The target is a LysM peptidoglycan-binding domain-containing protein from a Clostridiales bacterium.

Target sequence: MLEKRSAKFHRVEKGQTLADIAAYYSTSVYLLVKENGLKCPIFVGQVLIVPKERGNLYVVKEGDTKTLLCGSAERYEKLNGKSFYIGMRVLLQ

Starting binder: SRLTFLEALMILGNRAERALMDALEFPPGMSPEEKQKFAEAWVEKNGPEIIQRILDEDAKAANQ

Predicted complex (target, then binder):
Amino acid sequence: MLEKRSAKFHRVEKGQTLADIAAYYSTSVYLLVKENGLKCPIFVGQVLIVPKERGNLYVVKEGDTKTLLCGSAERYEKLNGKSFYIGMRVLLQ
Amino acid sequence: SRLTFLEALMILGNRAERALMDALEFPPGMSPEEKQKFAEAWVEKNGPEIIQRILDEDAKAANQ
């Protein structure tokens, strides 16, 4: 039995987006892009490094702030980058 | 001026990723290494215009 969610590498499958992969591994799209140096869309068969930063994924709601969710803007941005908008799925840790 | 791939993903999320993925077509027979180089060159050339079109659409909708 394979334990894919603990894997250190992921091979891109047909139809997967970065958001799908990040959600599967409980990490952020920001870290997935940064850890792999991505500068273009992913493609089937591509092997990605899965970030070690994993935790609770949360969908930003009206009234949330970076500080409220992660303790500080700096902590939030280390995990998720500078973007913050309602409906964004973010990594809390 | 022009957004990088990372910036476009962070601002536009899935919309940027899907728009680029839908527009990019790989020539047949490419290895993974060849696909990587091709996609990077393609995005450098074509990505900014596609991303800007999405941003322009959002700006127009916000004024309605």

Every structure and binding outcome here is a computed prediction, not a measurement.

The binder's L9 grazes target L18 and V33, its E17 touches target T17 and L18 and hydrogen-bonds to the L18 backbone, and its A39 rests on target C40. May I ask whether L9I/E17M/A39H is bad news for predicted binding?

Yes, very bad news: the model cannot place this binder reliably. Methionine cannot supply the glutamate's hydrogen bond, which may matter, but the trial does not separate the replacements.

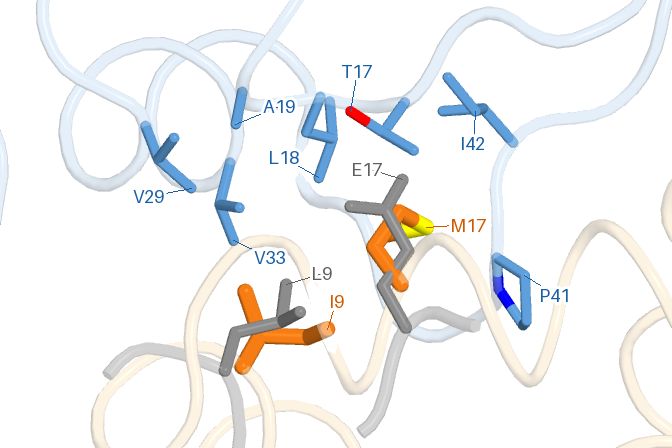
E17M and L9I near target T17, L18 and V33, with old side chains gray, new ones orange and target residues blue. Throughout, dashed lines are the polar contacts of just the one model drawn; a bond that most other predictions lack is treated as absent in the text.

Give me a call on A39G alone, where the binder's third helix meets target C40: keep, cut, or indifferent?

Keep; predicted binding improves, and this becomes the parent sequence. Glycine hardly reaches C40, but binder L24, P32 and E40 gain contacts with target P41, F43 and K39 respectively, while binder V43 loses P41. Removing the methyl group probably lets the binder settle better against this target loop.

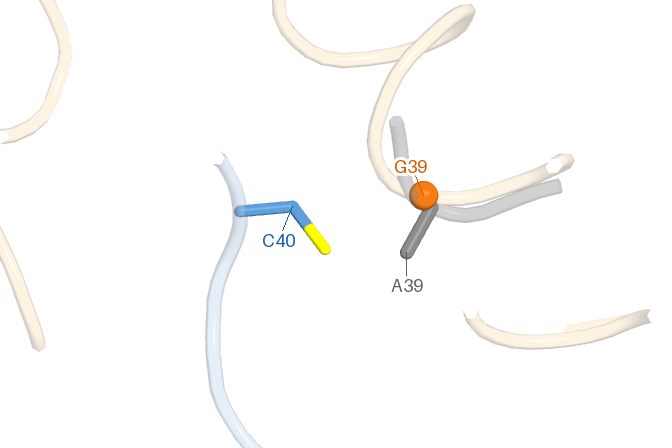
A39G beside target C40.

In the first helix, binder M10 lies against target V29 and Y30 and shares a backbone hydrogen bond with target S83. Would you expect M10G to loosen the hold?

Yes, the modelled hold loosens. The hydrogen bond survives and binder F5 gains target L18, but the V29 and Y30 contacts vanish. Lost hydrophobic packing is a likely cause, and glycine may also destabilize the helix.

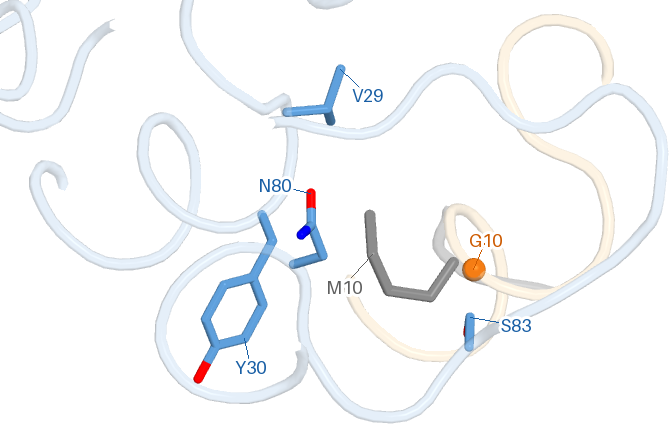
M10G with target V29, Y30 and S83.

Binder E17 meets target T17 and L18, binder L24 meets target P41, and binder E40 meets target K39 and C40. Does E17I/L24I/E40M make a weaker predicted binder?

Yes, a far weaker one is predicted, with no dependable bound arrangement. E17's hydrogen-bonding group is again removed, though either accompanying replacement could contribute.

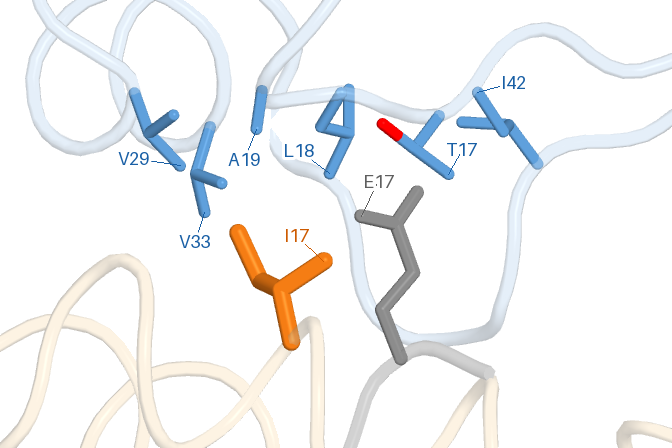
E17I near target T17, L18 and A19.

What is the expected affinity change for L6K, at a binder leucine touching Y30, V33 and K34 on a target helix?

None to speak of is predicted, so the parent sequence stays. Lysine retains Y30 and V33 but loses K34. Its long hydrocarbon stem can probably stand in for leucine.

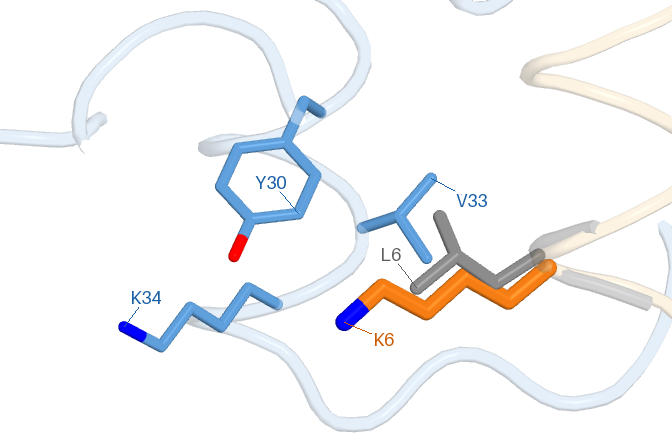
L6K beside target Y30, V33 and K34.

Binder F5, in the first helix, spans the target loop residues L38, K39, C40 and P41. Is F5L harmful or helpful to the modelled complex?

Harmful, by the prediction. Leucine keeps the first three contacts but misses P41, and new contacts from binder N14 to target T17 and binder V43 to P41 do not compensate. The broad aromatic ring probably covers this loop better.

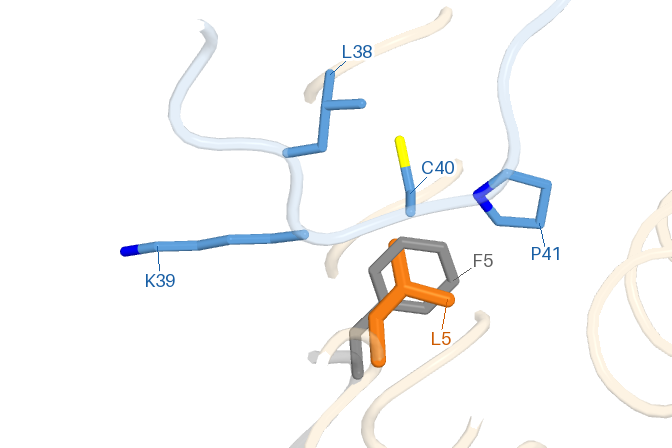
F5L against target L38, K39, C40 and P41.

Binder G39 only brushes target C40. If you don't mind my asking, is G39Y bad news for predicted binding?

Yes, predicted binding falls sharply. Tyrosine contacts target C40 and P41, and binder Q36 gains target F43, but the three contacts that arrived with glycine disappear. Bulk here seems to prop the surfaces apart, which fits glycine also outperforming alanine.

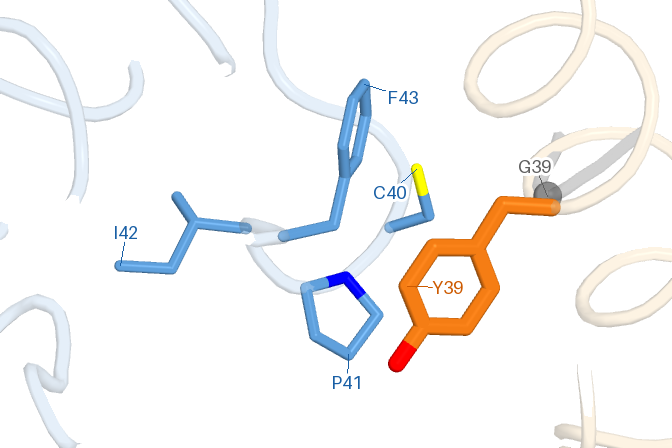
G39Y beside target C40, P41 and F43.

Binder V43 sits against target C40 from the third helix. What is your call on V43L: keep, cut, or indifferent?

Indifferent; predicted binding is flat, and valine stays. Leucine touches target P41 instead, which binder M21 loses, while binder L9, M10 and I11 gain target V29, M88 and Y85 respectively. The contacts appear to be redistributed without net benefit.

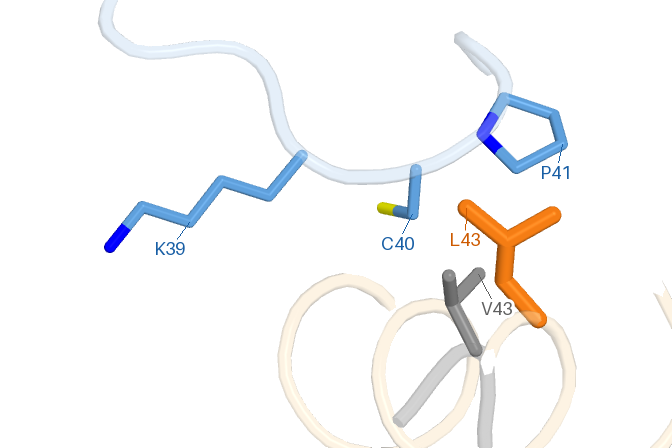
V43L near target K39, C40 and P41.

Binder F5 covers target L38 through P41, binder M10 meets target V29, Y30 and S83, and binder G13 skims target Y85. Would you expect F5Y/M10E/G13A to loosen the hold?

Yes, the predicted hold loosens greatly. Tyrosine keeps the ring's contacts and alanine still skims Y85, but glutamate retains only the backbone hydrogen bond to S83. A charge probably suits the V29/Y30 patch poorly, although M10E is not isolated here.

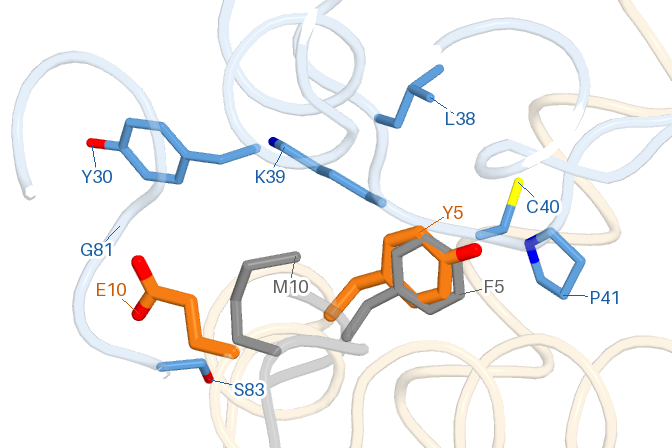
F5Y and M10E with target Y30, L38 through P41, and S83.

Does F5E, replacing the binder ring that lies across target L38 through P41, make a weaker predicted binder?

Yes, a much weaker one in the model, which finds no trustworthy placement. Despite target K39 nearby, this site seems to need nonpolar surface, which glutamate supplies even less well than leucine.

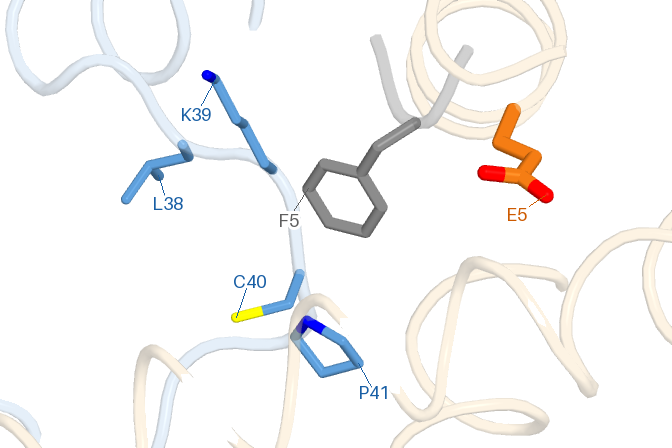
F5E near target L38, K39, C40 and P41.

Binder N14, at the start of the second helix, lightly touches target T17 and A19. What affinity change is expected for N14D?

An increase is predicted, and D14 joins the parent sequence. Its contacts remain just as light, so they do not explain the gain. Aspartate often stabilizes the beginning of a helix, which may help here.

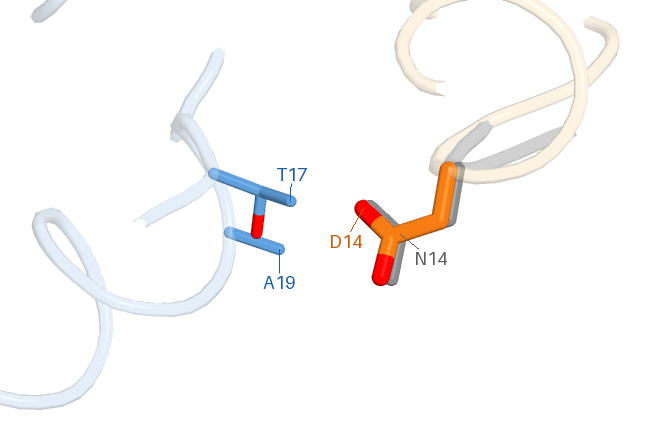
N14D beside target T17 and A19.

Binder M21 reaches from the second helix to target P41. Is M21L harmful or helpful to the modelled complex?

Strongly harmful, according to the prediction. Leucine still touches P41, so the contacts offer no explanation. A branched side chain may fit less well than slender, flexible methionine.

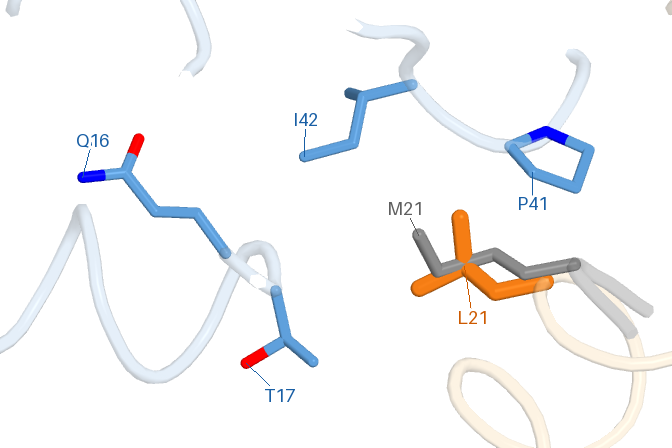
M21L near target T17, P41 and I42.

Binder L24 contacts target P41, binder Q36 grazes target C40 and F43, and binder E40 lies against target K39 and C40. Might I ask whether L24M/Q36H/E40D is bad news for predicted binding?

Yes, predicted binding declines. Methionine keeps P41, histidine settles against F43, and binder F5 gains target L18, but aspartate scarcely reaches K39 and C40. Its shorter reach could be the cost, though the three effects cannot be separated.

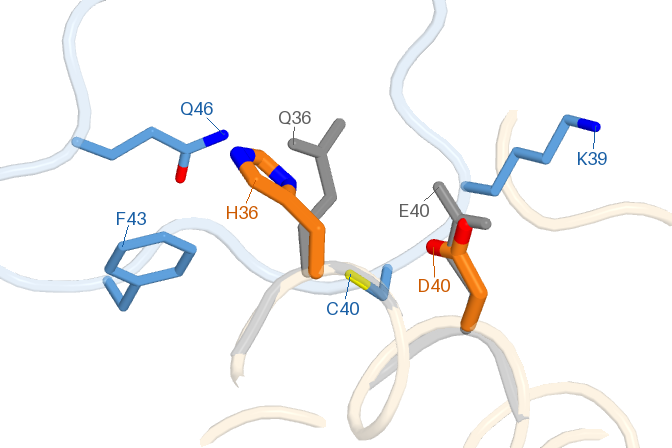
E40D and Q36H with target K39, C40 and F43.

Binder R2 precedes the first helix, E7 and L12 lie within it, and none touches the target consistently. Give me a call on R2K/E7D/L12G: keep, cut, or indifferent?

Keep; predicted binding improves, and all three enter the parent sequence. They still make no lasting contact. Elsewhere, binder E17 adds a hydrogen bond to the target A19 backbone, binder F5 gains target L18, binder M10 trades packing against target V29 for S83, and binder E40 loses target C40. The effect is presumably an indirect repositioning, creditable to no single replacement.

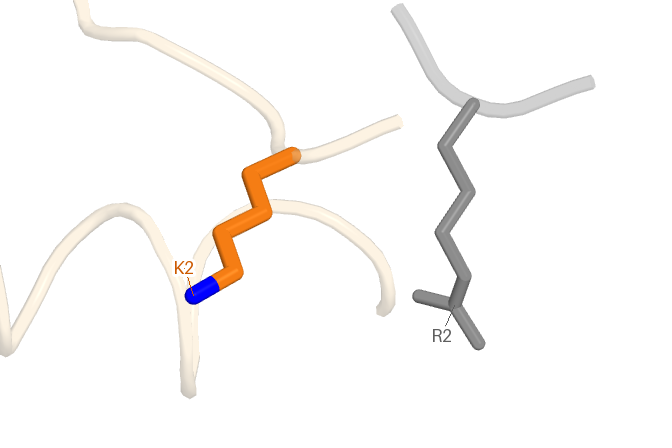
R2K, with the old binder overlaid on the new pose and no target residue near enough to draw.

Binder M21 now touches both T17 and P41 of the target. Would you expect M21V to loosen the hold?

Yes, it loosens in the model. Valine keeps P41 but loses T17. Since leucine also fared poorly, methionine's unbranched reach probably matters more than hydrophobicity alone.

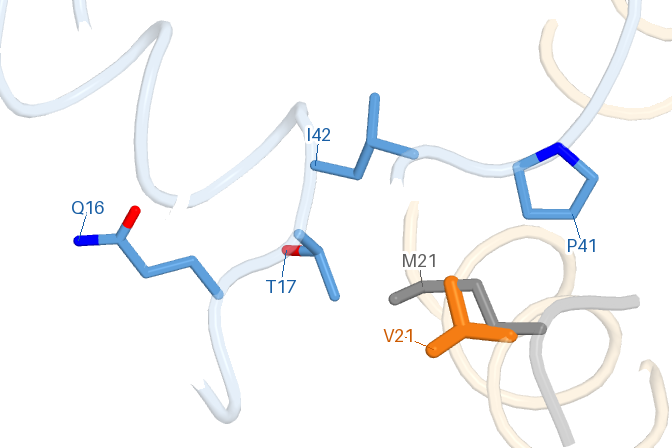
M21V near target T17, P41 and I42.

Binder E17 touches target T17 and L18 and hydrogen-bonds to the backbone of target L18 and A19. Does E17K make a weaker predicted binder?

Yes, a far weaker one is predicted, with no reliable bound position. Backbone NH groups at the start of this target helix probably need an acceptor, which glutamate provides and lysine cannot. The methionine and isoleucine trials fit that reading too.

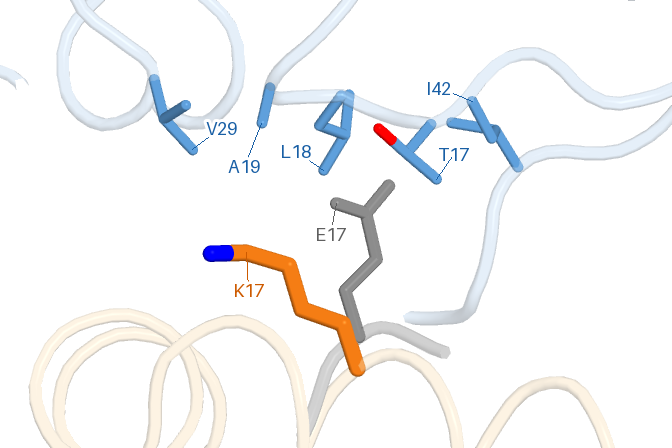
E17K near target T17, L18 and A19.

The best design overall carries R2K/E7D/L12G/N14D/A39G. It has a confidently modelled interface and is predicted to bind far better than the starting binder.

Final binder: SKLTFLDALMIGGDRAERALMDALEFPPGMSPEEKQKFGEAWVEKNGPEIIQRILDEDAKAANQ

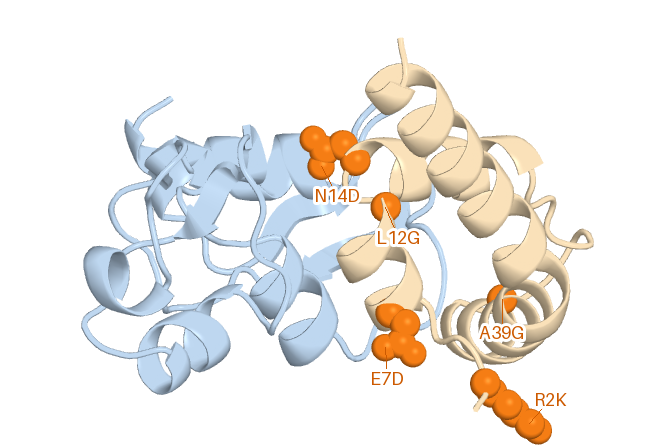
The final complex, with the target pale blue, the binder pale orange and side chains differing from the start as orange spheres.

For this target, the predictions favor glutamate at binder position 17, hydrogen-bonding to the target L18 and A19 backbone. They favor phenylalanine at binder 5 across target L18 and L38 through P41, methionine at binder 10 against target Y30 and S83, and methionine at binder 21 between target T17 and P41. Glycine at binder 39 and aspartate at 14 are preferred, as is the K2/D7/G12 combination, while binder 6 tolerates lysine and 43 tolerates leucine. They disfavor bulk at binder 39, a smaller or acidic residue at 5, loss of the nonpolar side chain at 10, branching at 21, and loss of the acceptor at 17.